Student: The target is a bacterial acyltransferase, or possibly one domain of it: THGIYYQANGRLSIGKGTYIAPNVGLITENHDVSEPNKRAGAKDVIIGEKCWIGMNSVILPGVTLGDHTVVGAGAIVTKSFLEGYCVIAGNPAKKIKEIEK

The starting binder is a nanobody: EVQLQASGGGLVQPGGSLRLSCAASGIVSKILFMSWYRQAPGKQREVVATISSSGETAYQDSVEGRFTISRDMAKNTVYLQMNSLKPEDTAVYFCNALVLRDGPTDYWGQGTQVTVSS

Here is the predicted structure of the unmutated complex.
Amino acid sequence: THGIYYQANGRLSIGKGTYIAPNVGLITENHDVSEPNKRAGAKDVIIGEKCWIGMNSVILPGVTLGDHTVVGAGAIVTKSFLEGYCVIAGNPAKKIKEIEK
Amino acid sequence: EVQLQASGGGLVQPGGSLRLSCAASGIVSKILFMSWYRQAPGKQREVVATISSSGETAYQDSVEGRFTISRDMAKNTVYLQMNSLKPEDTAVYFCNALVLRDGPTDYWGQGTQVTVSS
């Protein structure tokens, strides 16, 4: 279901039309209170609209997936794919093809 | 550079109300979230309420129904209306903006003290 959720004091956002298959791990973290500067990266998970998140995949803290991202079954997503419109797969997940806009 | 100016803290009795404000300036990129966090003595900082650029909201369970986050789109200002305050709400409250630059980046305002005490 789309919306903003809290998980382990991290923020989780799921865009409209996104499908999350069974046994997907969406892993967030609380922000570090001892952060030495204001530009520390976020530990949130942000999933855009119209994405397909495959079964048994894991999305790690700090990952942002743009709209229309397809995550292959079993993928371990360790970095962001901000532009979306792509298929990513593997461990670590890498773009394996583009999706026509 | 993004700057956040928070205000509105103070001392109130249990059951009272306060309204926190946070004005953002220096925004040259898309704001993904604006949030309020709080930190009580001896505890970790925790997220309290979040509002997205599209107006979606989320609340920590312990404040849902009592606190309301809202936004003035014209002023890039976010508010936290805190009603039915309890002693356990005592904390320093921090405004946060998550801004999309070369990836998401957090910006923090200075804290404002909220004390709920008889």
């Amino acid at each position: 279901t789309h919306g903003i959720y809290y998980q382990a004091n991290g923020r989780l956002s799921i865009g409209k039309g996104t499908y999350i298959a069974p046994n997907v791990g969406l892993i967030t973290e609380n922000h570090d209170v001892s952060e030495p500067n204001k530009r520390a990266g976020a530990k949130d998970v942000i999933i855009g609209e119209k994405c397909w998140i495959g079964m048994n995949s894991v999305i790690l803290p700090g990952v942002t997936l743009g709209d229309h991202t397809v995550v292959g079954a079993g993928a371990i997503v360790t970095k962001s794919f901000l532009e979306g419109y792509c298929v990513i797969a593997g461990n670590p997940a890498k773009k394996i093809k583009e999706i026509e806009k | 550079e993004v700057q956040l100016q928070a205000s509105g803290g103070g001392l109130v009795q249990p059951g009272g109300s306060l309204r926190l404000s946070c004005a953002a300036s220096g925004i040259v990129s898309k704001i993904l979230f604006m949030s309020w966090y709080r930190q009580a003595p001896g505890k970790q900082r925790e997220v309290v309420a979040t509002i997205s650029s599209s107006g979606e909201t989320a609340y920590q369970d312990s404040v849902e129904g009592r606190f309301t986050i809202s936004r003035d789109m014209a002023k890039n200002t976010v508010y936290l209306q805190m009603n039915s305050l309890k002693p356990e709400d005592t904390a320093v409250y921090f405004c946060n903006a998550l801004v999309l630059r070369d990836g998401p980046t957090d910006y923090w305002g200075q804290g404002t003290q909220v004390t709920v005490s008889s």

Where do they meet?

Tutor: Around the target's strand residues I4, Y6, R11, S13 and I46 and nearby loops, which face the nanobody's CDRs and part of its framework. Numbering runs sequentially along each chain, without an antibody scheme. All structures and binding outcomes here are computed estimates, and none has been measured.

Student: Mutations are in the binder, each variant judged against the baseline, the best design so far. S52 in CDR2 grazes target I4, and P104 in CDR3 grazes G41, A42 and T64. What does S52N/P104T do to the strength of the complex?

Tutor: It is predicted to weaken it greatly, leaving no reliable pose. Asparagine may crowd position 52, or losing proline may loosen CDR3; the effects can't be separated.

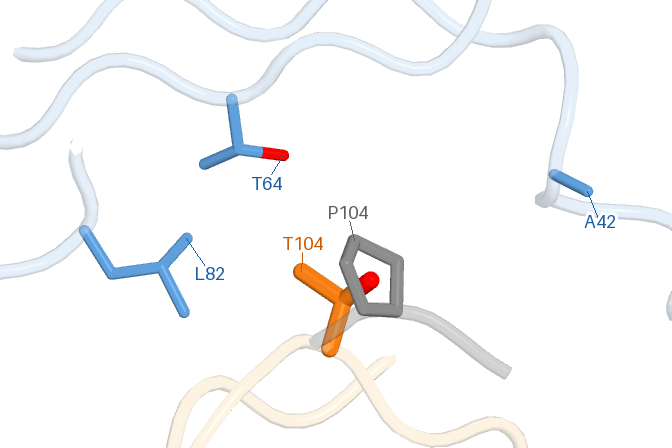
P104T near target A42, T64 and L82, with the old side chain gray, the new one orange and target residues blue. Here and below, any dashes link polar atoms that lie close in one sampled model; the text goes by what most predictions agree on, which may be fewer bonds.

Student: L98 in CDR3 rests against target A42. What's the verdict on L98M?

Tutor: Unfavourable, with weaker predicted binding and an uncertain pose. Methionine is also hydrophobic, but its flexible, unbranched chain may fit less snugly.

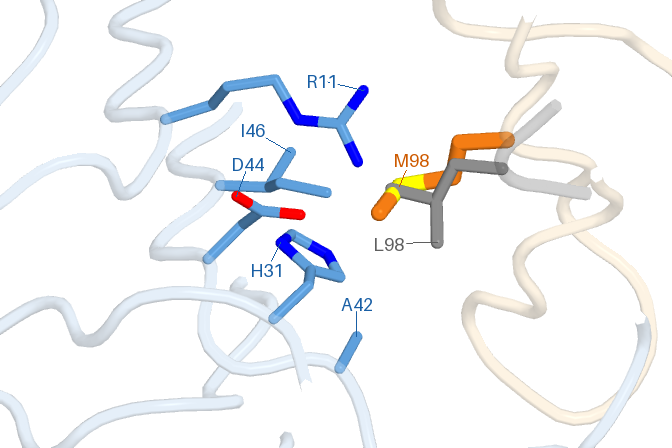
L98M with target R11, A42, D44 and I46.

Student: In CDR2, T50 lies against target I4, Y6 and R11, hydrogen bonding to Y6 through both backbone and side chain. Y59 skims Y6. Would T50G/Y59S be a stronger or weaker candidate?

Tutor: Much weaker, the prediction suggests, with no dependable placement. Glycine removes threonine's hydroxyl and packing surface, though losing the aromatic ring at 59 could also matter.

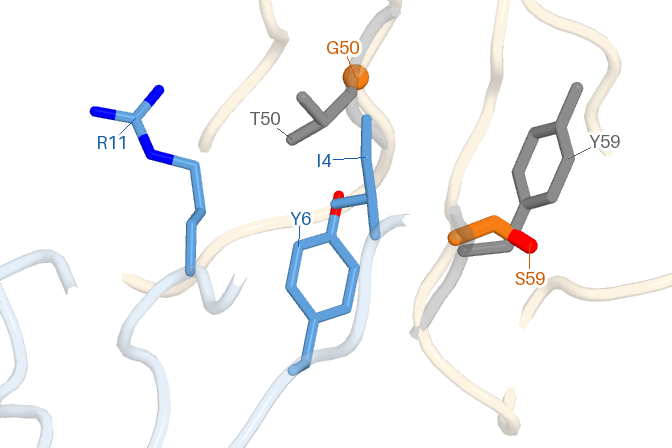
T50G/Y59S overlaid on the baseline pose, with target I4, Y6 and R11.

Student: T57 in CDR2 only brushes target I4. Is the binder worse after T57A?

Tutor: Yes, it is predicted to bind far worse, and its pose is unresolved. So faint a contact doesn't explain that. Perhaps threonine, which favours strands, helps CDR2 hold its shape.

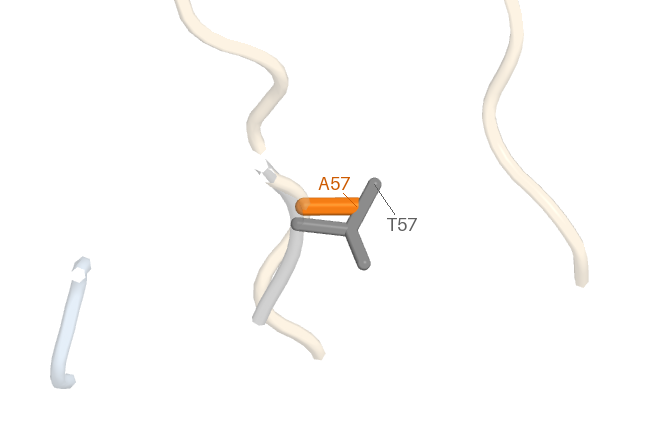
Close-up of T57A, with no target residue near enough to draw.

Student: Back to T50, set against target I4, Y6 and R11. Would swapping the baseline for T50A improve our hit?

Tutor: No, it is a large predicted setback, without a trustworthy pose. This isolates position 50: a methyl group apparently can't replace threonine's packing and side-chain hydrogen bond to Y6.

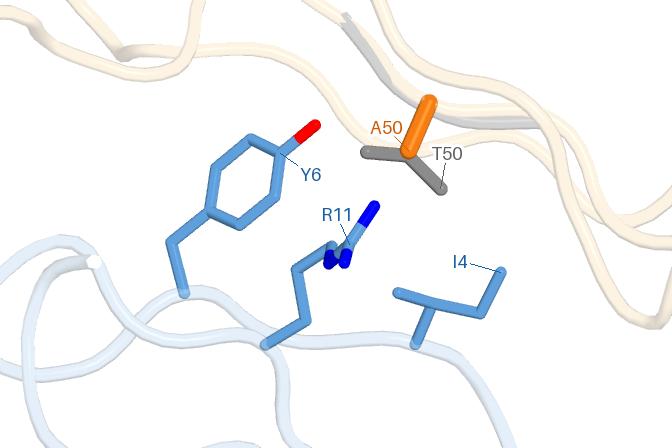
T50A overlaid on the baseline pose, with target I4, Y6 and R11.

Student: T50I puts a larger, branched side chain against those same residues. What does it do to the complex?

Tutor: It weakens it in the prediction, less severely than alanine, though the pose is again uncertain. Isoleucine may preserve some packing, but like glycine and alanine it lacks a hydroxyl, so that group probably matters.

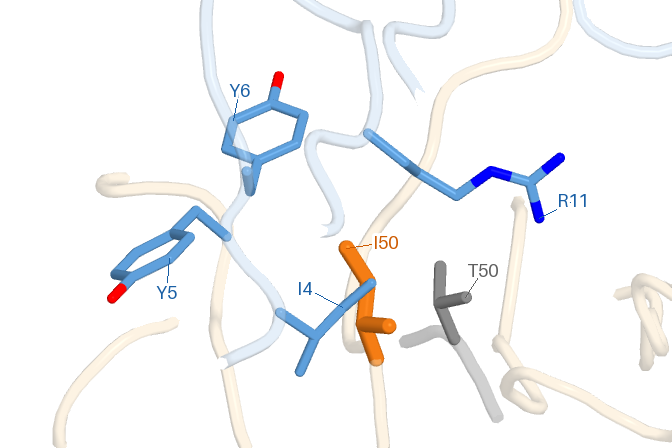
T50I with target I4, Y5, Y6 and R11.

Student: F33 in CDR1 sits against target I4, R11, S13 and I46. What's the verdict on F33L?

Tutor: Favourable: predicted binding improves, and this becomes the baseline. L33 keeps I4, R11 and I46 but lets go of S13. Binder S52 now presses on I4, E56 on H2 and L98 on I46, while binder R45 loses V33 and D106 loses its hydrogen bond to H31. A smaller hydrophobe may let neighbouring residues settle closer.

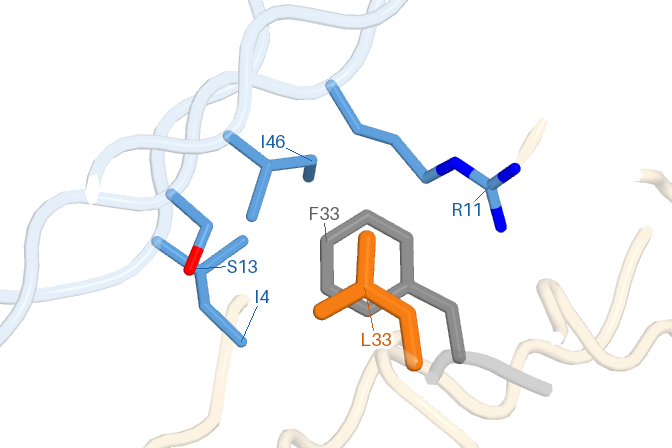
F33L with target I4, R11, S13 and I46.

Student: D102 in CDR3 has no lasting target contact. Would D102E be a stronger or weaker candidate?

Tutor: Neither; it is predicted to be about equivalent, so D102 stays. Glutamate keeps the charge and just reaches target L82, probably too lightly to matter.

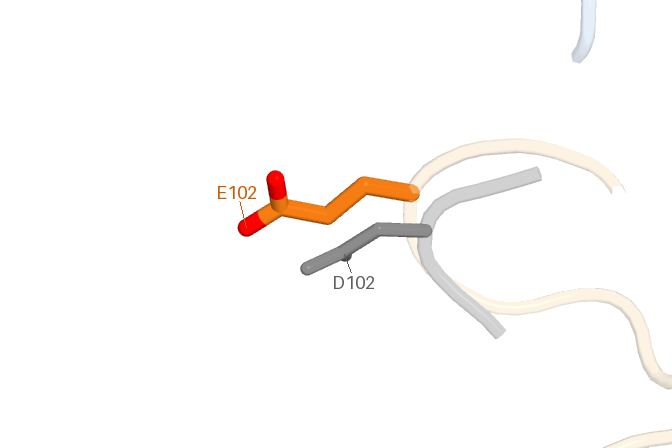
Close-up of D102E, with no target residue near enough to draw.

Student: S52 now leans on target I4, while T105 in CDR3 has no persistent contact. Is the binder worse after S52G/T105K?

Tutor: No, it is predicted to bind better, and both mutations join the baseline. G52 only grazes I4, K105 has no stable partner, and binder E56 loses target H2. The contacts don't explain the gain. Glycine might ease the CDR2 turn, but neither mutation can be credited alone.

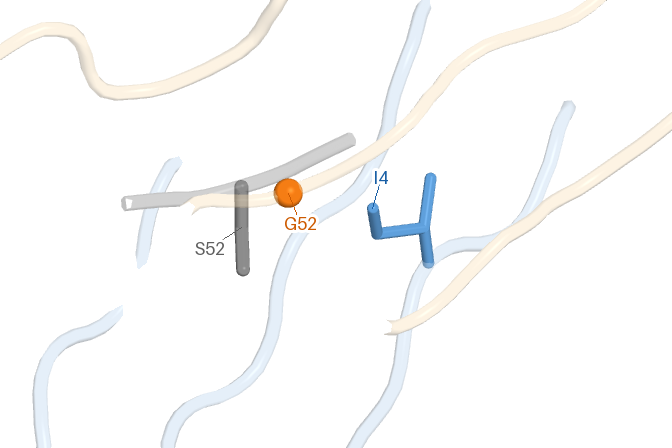
S52G beside target I4.

Student: T50 lies against target I4 and Y6 and hydrogen bonds to Y6. N96 in CDR3 hydrogen bonds to R11. Would swapping in T50I/N96H improve our hit?

Tutor: No, the prediction is a major setback with no credible pose. T50I was already unfavourable alone, and a bulkier histidine may also disturb the bond to R11.

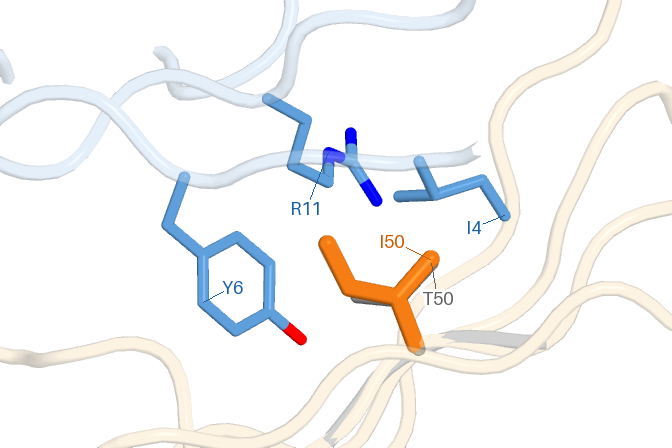
T50I overlaid on the baseline pose, with target I4, Y6 and R11.

Student: In CDR3, L98 now rests on target I46 and P104 on T64. What does L98P/P104V do to the complex?

Tutor: It is predicted to weaken it. P98 meets R11 instead of I46, V104 keeps T64, and binder E56 and L100 pick up target G3 and L82. Those additions apparently don't offset losing leucine on I46, or the strain of relocating a proline within the loop.

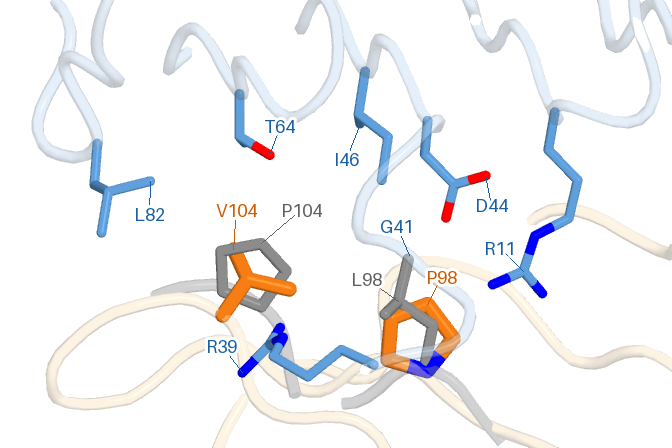
L98P/P104V with target R11, I46, T64 and L82.

Student: G52 skims target I4, and G103 in CDR3 skims L82. What's the verdict on G52A/G103N?

Tutor: Unfavourable, with weaker computed binding. A52 sits against I4, N103 still just brushes L82, and binder E56 trades its I4 contact for a hydrogen bond to target H2. The added methyl may displace E56, or either loop may need glycine's flexibility.

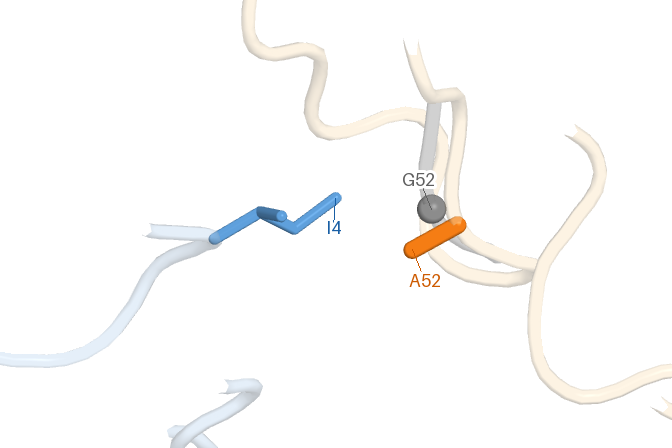
G52A beside target I4.

Student: E56 in CDR2 lies against target I4. Would E56I be a stronger or weaker candidate?

Tutor: Far weaker, as modelled. The pose shifts and I56 has no sustained contact. Binder L33 loses I4, V47 loses Y6, and S35 loses its hydrogen bond to R11. In exchange, L33 reaches S13, and T50 and L98 meet R11. Glutamate's flexible stem may cover I4 while its charge stays in water, an arrangement isoleucine can't copy.

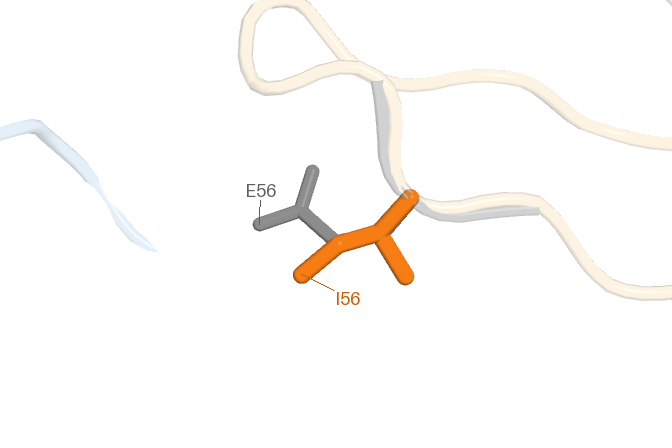
E56I with the baseline binder overlaid on the variant's pose and no target residue near enough to draw.

Student: S35 in CDR1 hydrogen bonds to target R11, and L98 rests on I46. Is the binder worse after S35E/L98H?

Tutor: Yes, far worse in predicted binding, with no settled pose. Glutamate could in principle pair with arginine, but may be too long for serine's space. Histidine also puts a polar ring where leucine met a hydrophobe. Either could be responsible.

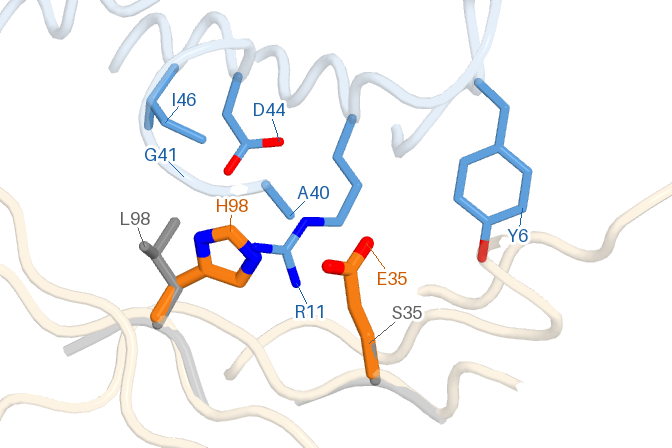
S35E/L98H overlaid on the baseline pose, with target Y6, R11, D44 and I46.

Student: L33 contacts target I4 and R11, and E56 contacts I4. Would swapping in L33V/E56Y improve our hit?

Tutor: No, it is a severe predicted setback, and the placement is unreliable. Valine may be too short at 33, while tyrosine, like isoleucine, may fail to mimic the slender, charged glutamate at 56.

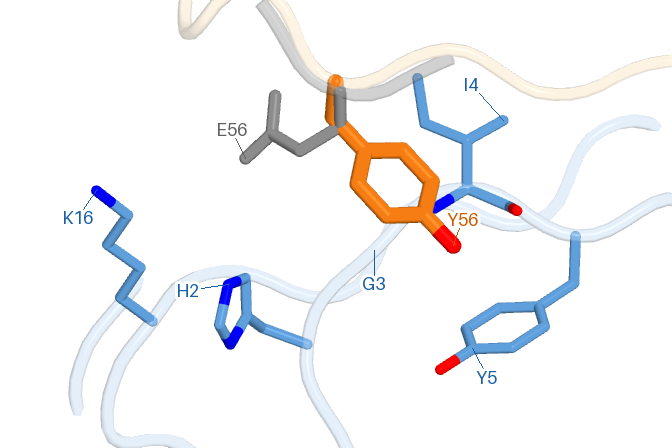
E56Y overlaid on the baseline pose, with target H2, G3, I4, Y5 and K16.

Student: S53 in CDR2 makes no regular target contact. What does S53K do to the complex?

Tutor: It strengthens it in the prediction and joins the baseline. K53 has no steady partner either, but binder E56 gains target G3. The benefit may be indirect, through loop shape or charge; the contacts don't settle it.

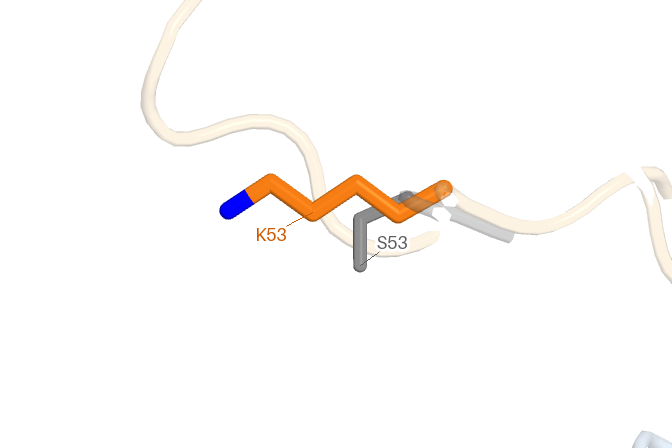
Close-up of S53K, with no target residue near enough to draw.

Student: D102 now brushes target L82. What's the verdict on D102W?

Tutor: Neutral: predicted binding is essentially unchanged, so D102 stays. Even tryptophan only grazes L82. Together with D102E, that suggests a tolerant position at the rim.

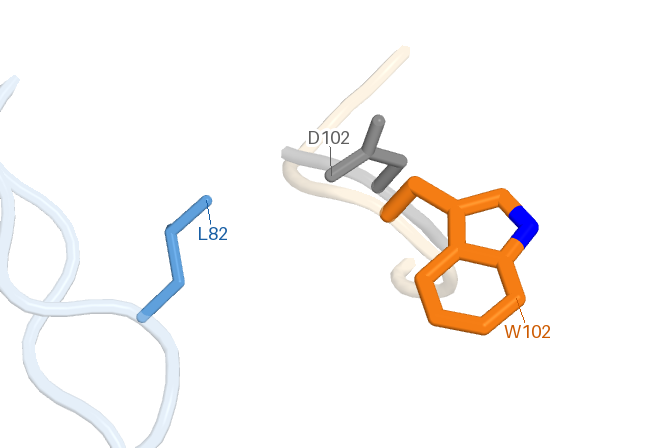
D102W near target L82.

Student: Which design comes out best overall?

Tutor: The one carrying F33L/S52G/S53K/T105K, predicted to bind far better than the start, with a confidently modelled interface: EVQLQASGGGLVQPGGSLRLSCAASGIVSKILLMSWYRQAPGKQREVVATIGKSGETAYQDSVEGRFTISRDMAKNTVYLQMNSLKPEDTAVYFCNALVLRDGPKDYWGQGTQVTVSS

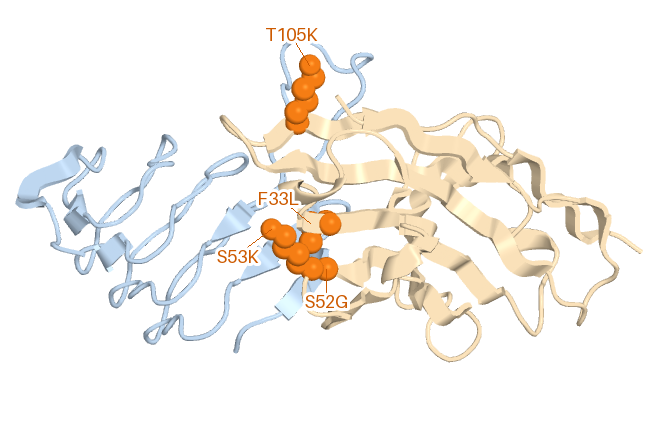
The whole final complex, with the target pale blue, the binder pale orange and side chains that differ from the start as orange spheres.

Student: So what does this target want from a binder?

Tutor: The predictions favour a binder that covers target I4 and Y6 while surrounding R11. Binder T50 and A58 lie against I4 and Y6 and, with A49, make backbone hydrogen bonds to Y6. Position 50 does best with threonine, which adds a side-chain bond. Binder S35, Y37 and N96 hydrogen bond to R11 and D106 forms a salt bridge with it, while framework R45 and V47 make backbone bonds to target N9.

Around that core, they favour leucine at binder 33 against I4, R11 and S13, and leucine at 98 against I46, which L32 and P104 also cover. Glutamate suits 56, beside G3 and I4, and lysine suits 53. G52 and K105 are supported only as a pair, and 102 tolerates very different side chains.

They argue against removing the hydroxyl at 50, trimming T57 to alanine, or replacing E56 or L98 with the residues tried. Enlarging S35 or N96 beside R11 also looks risky, though those mutations never appear alone.